User: The target is a nucleotide-binding universal stress UspA family protein from Desulfosalsimonas propionicica.

Target sequence: MDNNILIAMDDSDGARRALSLAAEIFDKTARVLLFSVAPDYSRLCEYNSPGLTPTFQRERSAFCALENQKKALLEAALKEGRRELLDAGFDLNRIETEVHTLEKGVARDIIKTADSGFDVVVMGKRGISASSAFLLGSVSQKVLGGAKKASVFVVS

Starting minibinder: MTERERERARLIEAMVDVFRKHGVPVDEEELWSLSDEELDRKFLELAKRLHEIPGEMMRFLIND

Here is the predicted structure of the unmutated complex.
């Protein structure tokens, strides 16, 4: 049976645990999309539109370089996740990765992708403090509430 | 409309779009009222909110 599984990824320990559990419990014939949402600062980083002052130009460049660093971290996380699925026996031809450029919001973009043909969304449970073990992260909460077609699998 | 006025308008519109969709509240009416120097400083202030803690900024933009 070929299930379509979306695994929402960042570079957190929670995302890595979610991936590891999914690799253990889902059928190795599943089709998997490793999906991250990356920042989109492009409208602020167009070098054809000079800044209003010289100070702004220098600071904009630093800001835009950080966007690329964040994207690189996400790409590395997806690459490692893909490798973990391959090592667990998933089919190379059934694993896809996508660093999705933020369009409407992290949760909204995850929901839209999940509801476009996935049976399950896998995601980590996240918090900011030690008590966060009881609380869903804001993205996880919104995906649980908003996904209409896909089942949502939240991993502690 | 001068080239500078067009660039200022594009910057304000880009600030509203980018910061709001990344979860940073932006008072658009305020931006239109600022001088060029104040607007540049406001951009840097808002950008710092996105980059304050890279790991937490990443989580803010992405699941978990």
């Amino acid at each position: 049976m070929d299930n379509n599984i979306l695994i929402a990824m960042d570079d957190s320990d929670g995302a890595r645990r979610a991936l590891s559990l999914a690799a253990e419990i889902f059928d190795k014939t599943a089709r998997v999309l490793l999906f991250s949402v990356a920042p989109d600062y492009s409208r602020l980083c167009e070098y054809n539109s000079p800044g209003l002052t010289p100070t702004f130009q220098r600071e904009r460049s630093a800001f835009c370089a950080l966007e690329n660093q964040k994207k690189a971290l996400l790409e590395a996380a997806l690459k490692e996740g893909r490798r973990e699925l391959l090592d667990a026996g998933f089919d190379l031809n059934r694993i896809e990765t996508e660093v999705h450029t933020l369009e409407k919001g992290v949760a909204r973009d995850i929901i839209k992708t999940a509801d476009s043909g996935f049976d399950v969304v896998v995601m980590g449970k996240r918090g900011i403090s030690a008590s966060s073990a009881f609380l869903l992260g804001s993205v996880s909460q919104k995906v649980l509430g908003g996904a209409k077609k896909a089942s949502v699998f939240v991993v502690s | 409309m001068t080239e500078r006025e067009r660039e200022r308008a594009r910057l304000i519109e880009a600030m509203v779009d980018v910061f709001r969709k990344h979860g940073v509240p932006v008072d658009e009416e305020e931006l239109w009222s600022l001088s060029d120097e104040e607007l540049d400083r406001k951009f840097l202030e808002l950008a710092k909110r996105l980059h304050e803690i890279p790991g937490e900024m990443m989580r803010f933009l992405i699941n978990d």

Every structure and binding outcome here comes from prediction rather than measurement.

In the first round, is the binder predicted to bind better with P54W?

Model: Yes, better. Binder Pro54, in helix 3, has no stable contact with the target. As the pose shifts, Trp54 settles against target Val37, Ala38, Pro39 and Val106, and its broad ring probably helps by covering this nonpolar patch. This variant becomes the template, the best design so far, on which further mutations are made.

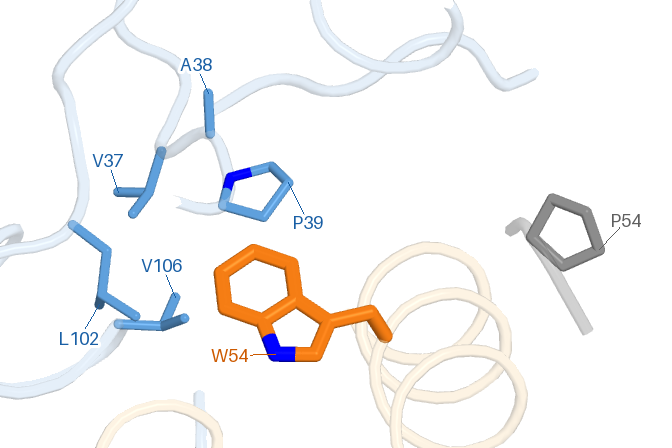
P54W near target Val37, Ala38, Pro39 and Val106, with the old side chain gray, the new one orange and target residues blue. In every panel, a dashed line is a polar contact in that particular model; some don't hold up in repeat predictions, and the text doesn't count them.

User: I only have budget for predicted improvements. Does D40L+F60H qualify?

Model: It doesn't; predicted binding drops sharply. In helix 3, binder Asp40 hydrogen-bonds to target Thr53 and the Phe56 backbone, whereas leucine only rests against Phe56 and Glu59. The binder's loop residue 60 gains a contact with target Gly127, but the pose moves and binder Lys21 loses its salt bridge to target Asp40. The lost polar bonds may matter, though neither mutation is tested alone.

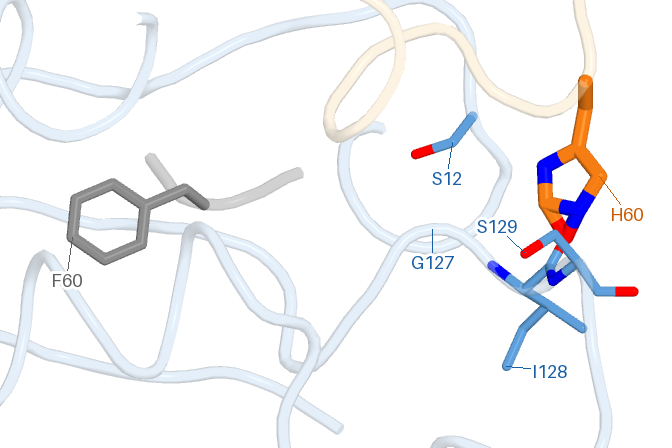
F60H near target Gly127, Ile128 and Ser129.

User: What is the predicted impact of L44Q+D64N?

Model: Modelled binding strength increases. Binder residue 44, in helix 3, lies against target Glu59 both before and after, and a polar amide plausibly suits that charged neighbor better than leucine. Binder residue 64 makes no lasting contact in either form, so the contacts don't settle which mutation helps. Both join the template.

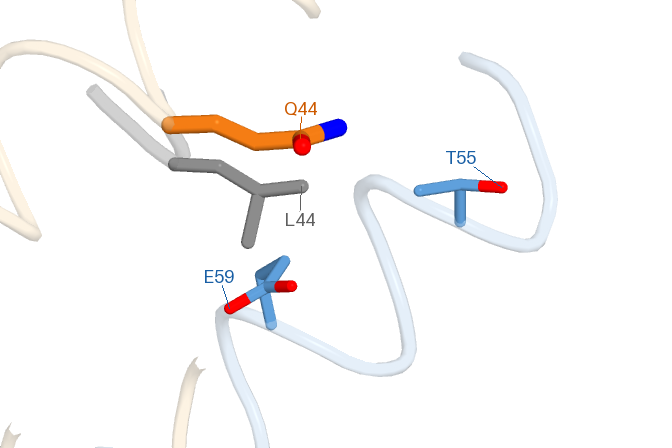
L44Q beside target Thr55 and Glu59.

User: Is D40R+G55S expected to make the binder stick better?

Model: No, predicted binding stays roughly where it was. Binder Arg40 trades the hydrogen bond to the target's Phe56 backbone for a salt bridge with Glu59, while loop residue 55 loses a faint touch on target Ile128. The pose shifts and binder Glu7 loses its hydrogen bonds, so gains and losses may cancel.

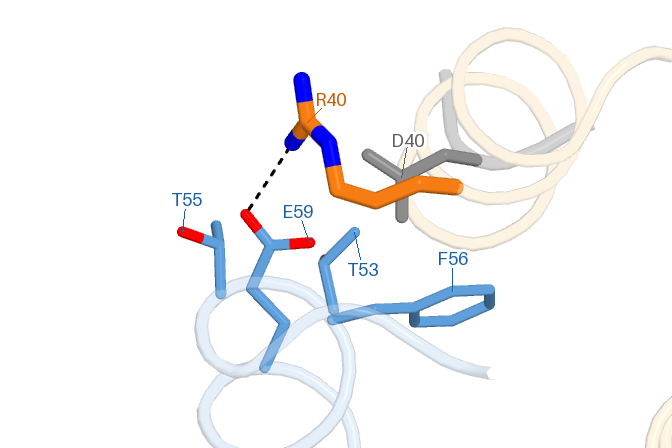
D40R among target Thr53, Thr55, Phe56 and Glu59.

User: Would the predictions label N63S a gain, a loss or neutral?

Model: Neutral. Neither asparagine nor serine holds a contact with the target from this spot in the binder's tail, which probably explains the indifference.

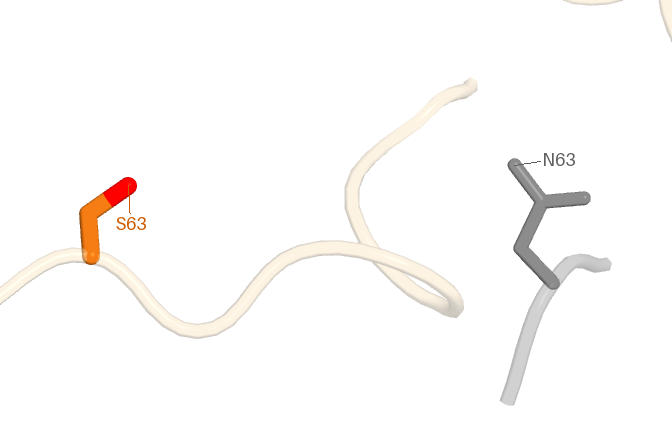
N63S, with no target residue near enough to draw.

User: What outcome would you anticipate for E7N?

Model: Essentially no change in predicted binding. Binder Glu7, in helix 1, has hydrogen bonds with target Tyr47 and Ser49, the former through backbone. Asn7 merely sits against Ser49 in a shifted pose, which suggests those bonds are dispensable.

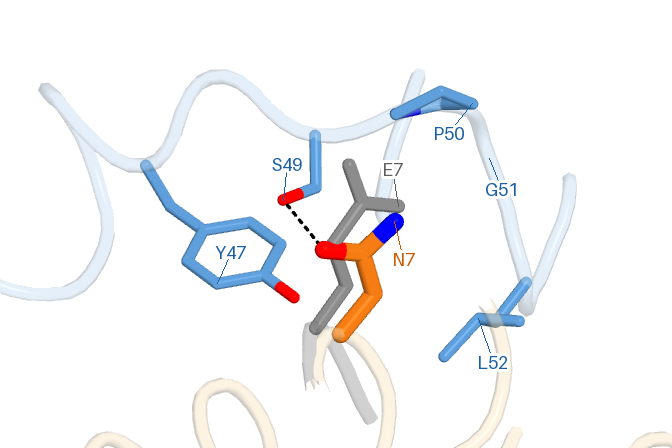
E7N beside the target loop from Tyr47 to Leu52.

User: Does the binder do better in the predictions with R8E+I53R?

Model: No, far worse. In the template, binder Arg8 in helix 1 grazes target Tyr47, and binder Ile53 in helix 3 makes a backbone hydrogen bond with target Ser129. The variant cannot be placed reliably on the target, so there are no new contacts to explain the decline.

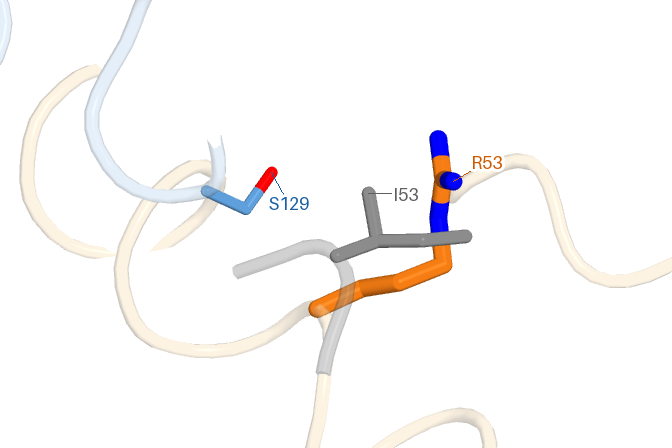
I53R near target Ser129, with the variant overlaid on the template's pose.

User: Does E7D+G55T qualify for my budget?

Model: It doesn't; computed binding goes down steeply. The shorter binder Asp7 gives up the bonds to target Tyr47 and Ser49 and just brushes Pro50, binder Thr55 loses glycine's slight contact with target Ile128, and the pose shifts. Since Asn7 loses the same bonds harmlessly, a branched residue straining the loop beside binder Trp54 is a possible cause, but an unproven one.

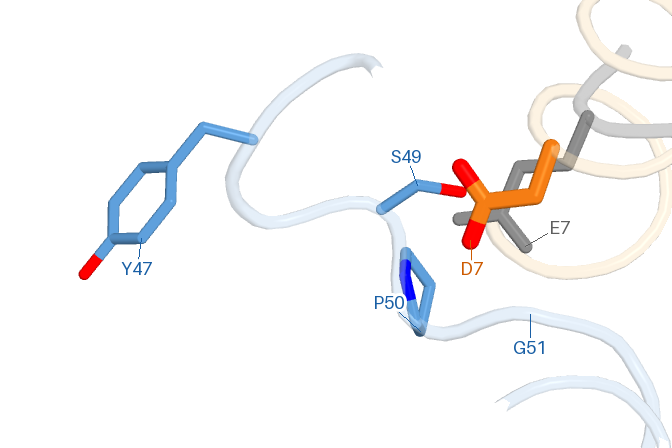
E7D near target Tyr47, Ser49, Pro50 and Gly51.

User: How does F19W+L50H affect predicted binding strength?

Model: It decreases greatly. Binder Trp19, in helix 1, keeps phenylalanine's contacts with target Leu44 and Phe63. Binder His50, in helix 3, still lies against target Tyr41, adding a hydrogen bond to it and a contact with Phe63, while binder Trp54 loses target Leu102. The contacts hardly explain so large a drop; extra bulk and a polar ring may fit poorly among these nonpolar groups.

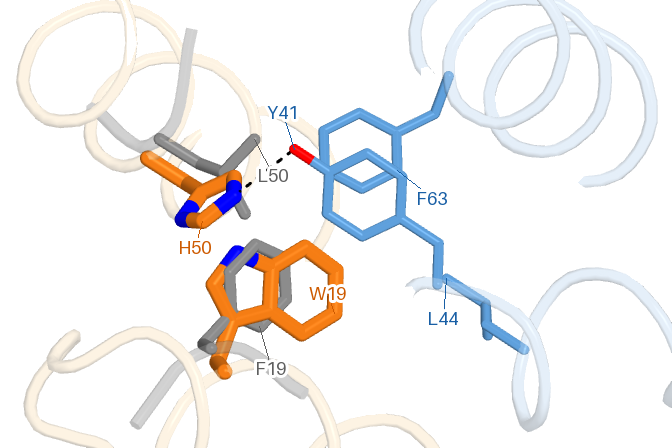
L50H and F19W with target Tyr41, Leu44 and Phe63.

User: Would E7K+F19V make it stick better?

Model: No, it makes predicted binding much worse. Binder Lys7 touches target Ser49 without glutamate's hydrogen bonds, Val19 no longer reaches target Leu44 or Phe63, and the pose moves. Both pairs that replace binder Phe19 fare badly, hinting that its size suits the site, although it is never changed alone.

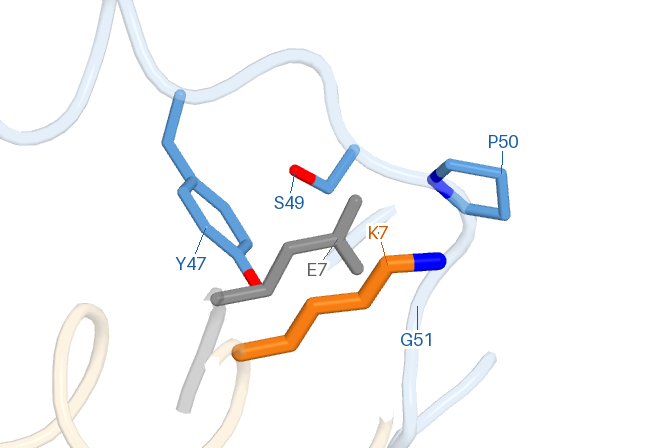
E7K near target Tyr47, Ser49, Pro50 and Gly51.

User: Is E7R+I62D a gain, a loss or neutral?

Model: Neutral, as modelled. Binder Arg7 retains the backbone hydrogen bond with target Tyr47 but drops the bond to Ser49, and tail residue 62 loses only a glancing contact with target Glu59. Position 7 appears to tolerate positive charge, which casts further suspicion on Val19 in the previous round.

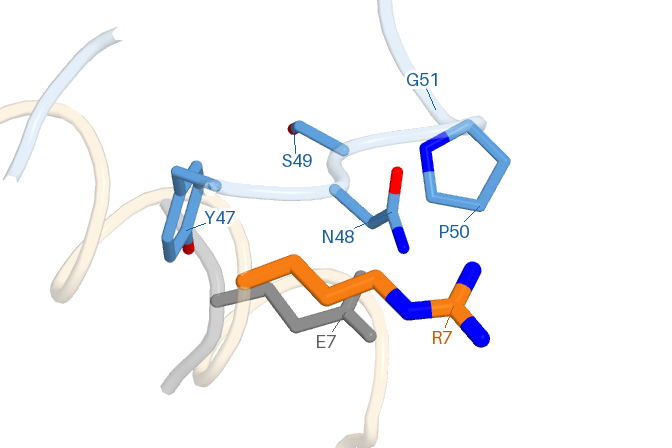
E7R beside the target loop from Tyr47 to Gly51.

User: What would you expect from E13H?

Model: Essentially the same predicted binding. Residue 13, in the binder's helix 1, only skims target Arg43 as either glutamate or histidine, so its charge probably contributes little.

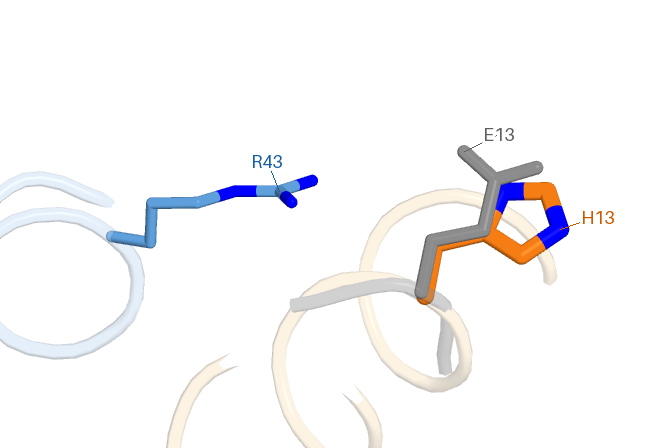
E13H near target Arg43.

User: Is binding predicted to be better with D17R+K21M?

Model: No, worse. Two salt bridges from helix 1 disappear. Binder Asp17 pairs with target Arg43, whereas Arg17 puts like charges together. Binder Lys21 pairs with target Asp40, whereas Met21 keeps only the contact with target Leu102. Matching these charges seems useful, though the two effects can't be separated.

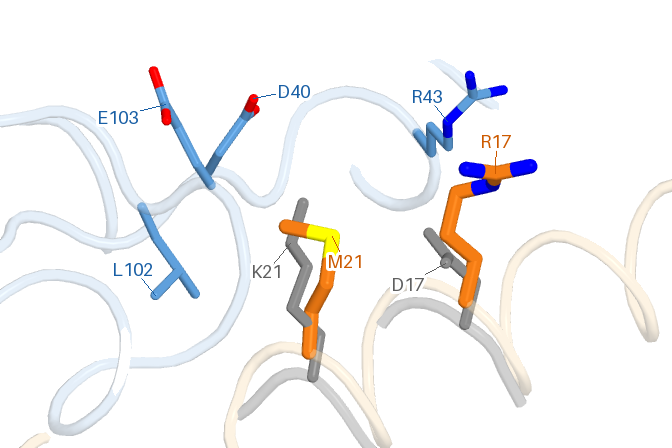
K21M and D17R with target Asp40, Arg43, Leu102 and Glu103.

User: Does L11A+W54M earn a place in the budget?

Model: It doesn't; predicted binding falls a long way. In helix 1, binder Leu11 touches target Tyr47, Leu52 and Phe56, while alanine reaches only Phe56. Binder Trp54 covers target Ala38, Pro39, Leu102 and Val106 and has a backbone hydrogen bond with Lys70, while methionine just grazes Tyr41 in a shifted pose. Both mutations strip away nonpolar contact, and the first round suggests the tryptophan is a costly loss.

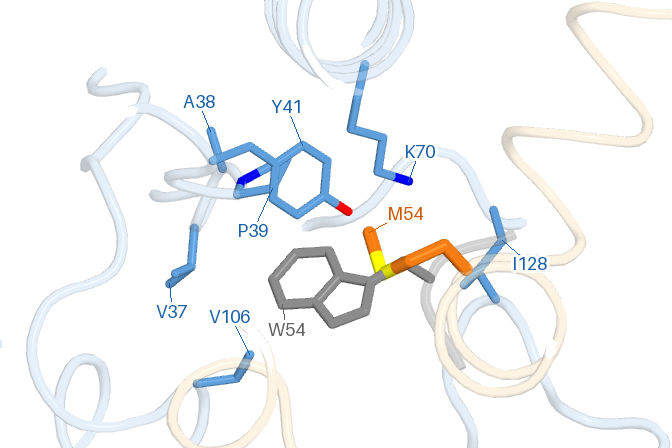
W54M with target Val37, Ala38, Pro39, Tyr41, Lys70 and Val106.

User: What is the impact of L11V+D40T?

Model: Predicted binding strength increases. Binder Val11 lets go of target Tyr47 but holds Leu52 and Phe56. Binder Thr40 loses aspartate's hydrogen bond and lies against target Thr55 and Phe56. Binder Ala14, Met15 and Val18 gain contacts with target Leu44, Phe56 and Arg43 respectively, although a few others lapse. The compact branched pair may let the helices seat better, and both mutations enter the template.

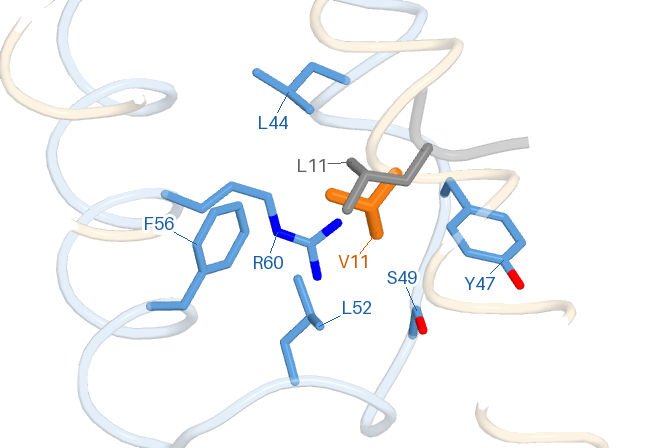
L11V among target Leu44, Tyr47, Leu52 and Phe56.

User: Does A14P+F43L help the binder stick?

Model: No, predicted binding is far worse. In the template, binder Ala14 nestles against target Arg43 and Leu44, and binder Phe43 in helix 3 spans target Phe56, Glu59, Arg60 and Phe63. The variant yields no trustworthy pose. Proline could disrupt helix 1 and leucine offers less surface than the ring, so either might be responsible.

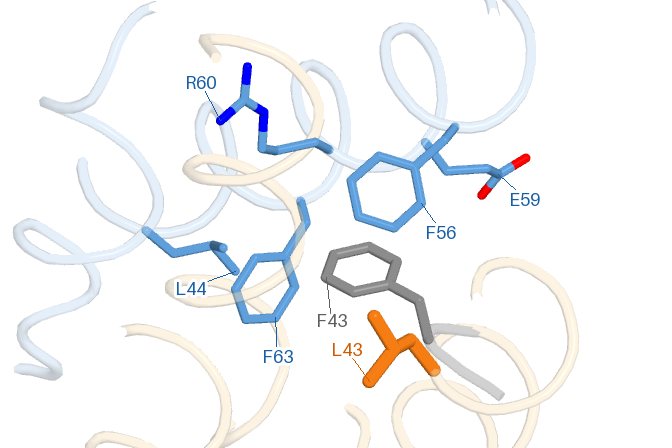
F43L near target Phe56, Glu59, Arg60 and Phe63, with the variant overlaid on the template's pose.

User: How would you label E7D+E56I?

Model: A predicted gain. Binder Glu56, in the loop after helix 3, has no stable contact, but Ile56 rests on target Leu66 and Lys70. Binder Asp7 keeps the hydrogen bond to the target's Gly51 backbone that Glu7 makes in this template, while losing the one to Ser49. The new nonpolar contact is the likelier contributor, though it isn't isolated. E7D also appears in an earlier steep loss, so its partner mutation or the template evidently matters. Both mutations are carried forward.

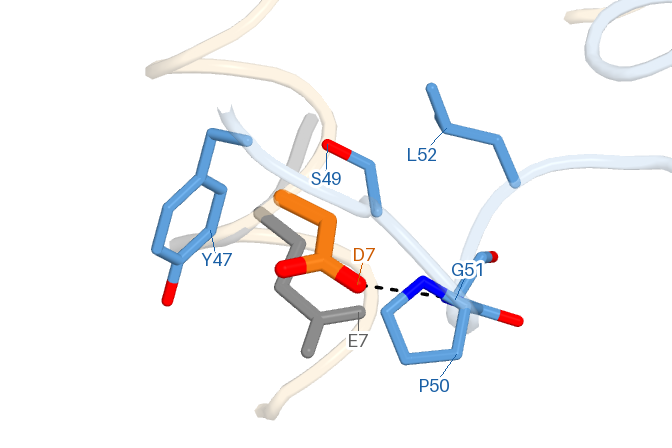
E7D beside target Tyr47, Ser49, Pro50, Gly51 and Leu52.

User: What do you anticipate for T40S+L50G?

Model: A large decline in predicted binding. Binder Ser40 keeps target Phe56 and exchanges the Thr55 contact for a hydrogen bond to Glu59. Binder Leu50 lies against target Tyr41 and Phe63, but glycine scarcely reaches Tyr41, and binder Ile56 comes away from target Leu66. Glycine probably leaves a gap and loosens helix 3, though serine may share the blame.

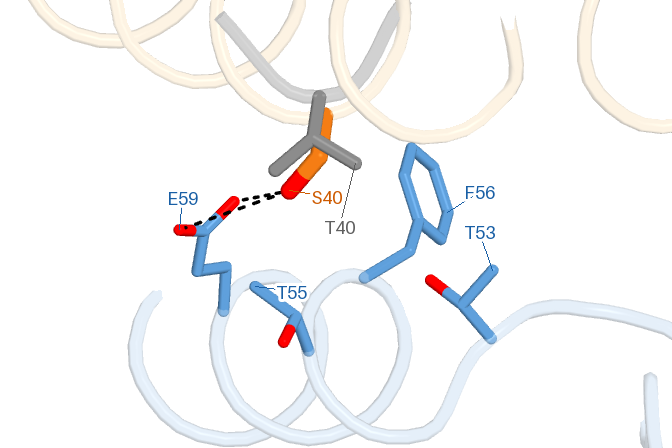
T40S among target Thr53, Thr55, Phe56 and Glu59.

User: Is the binder predicted to do better with K21F+E52K?

Model: No, far worse. Binder Lys21 loses its salt bridge to target Asp40 and its hydrogen bond to the Leu102 backbone. In a shifted pose, Phe21 lands on target Val37, Ala38, Pro39 and Val106, the patch Trp54 covers in the template. Binder residue 52, in helix 3, loses only a faint contact with target Ser129. As with Met21, a nonpolar side chain seems a poor substitute for the lysine, though neither is tested alone.

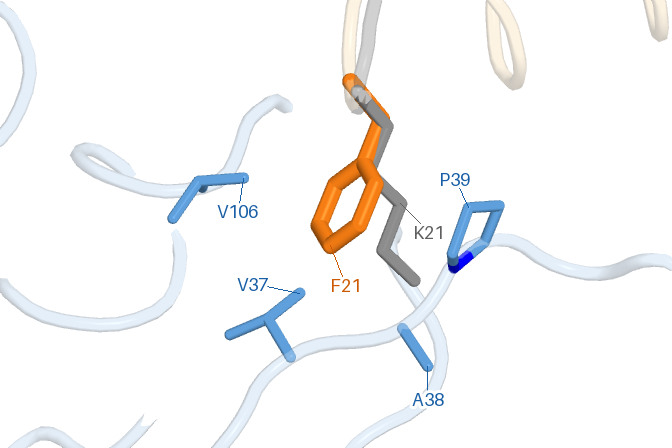
K21F with target Val37, Ala38, Pro39 and Val106.

User: Which design is best overall, and what does this target want?

Model: The best carries E7D+L11V+D40T+L44Q+P54W+E56I+D64N. It is predicted to bind far better than the starting design, with a confidently modelled interface.

Final sequence: MTERERDRARVIEAMVDVFRKHGVPVDEEELWSLSDEELTRKFQELAKRLHEIWGIMMRFLINN

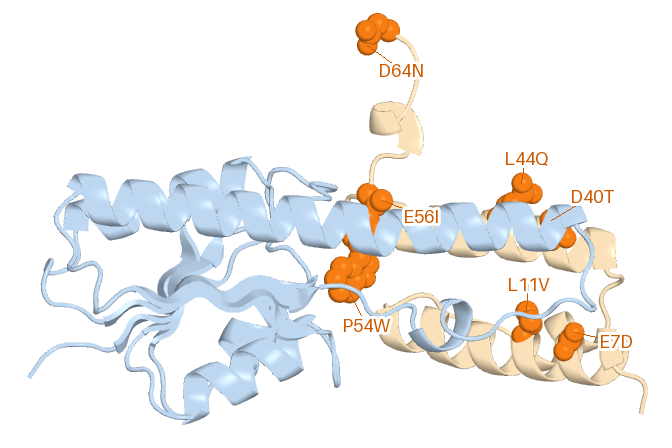
The final complex, with the target pale blue, the binder pale orange and the side chains that differ from the start as orange spheres.

The predictions favor broad nonpolar coverage from two helices. The clearest case is binder Trp54, a large aromatic on the target's Val37, Ala38, Pro39 and Val106 patch. Evidence from paired mutations also supports binder Phe19, Phe43 and Leu50 around target Phe63, Ile56 against target Leu66, and a small Ala14 against target Arg43 and Leu44. Compact, branched binder Val11 and Thr40 suit target Phe56.

At the charged spots, the predictions favor complementary partners: binder Asp17 for target Arg43, binder Lys21 for target Asp40, and polar binder Gln44 for target Glu59. Binder positions 7, 13 and 63 look more tolerant.

They argue against proline or glycine within the binding helices, shrinking the aromatic residues, resizing Phe19 or making position 50 polar, and giving up the salt bridges. An extra hydrogen bond or salt bridge does not by itself guarantee better predicted binding.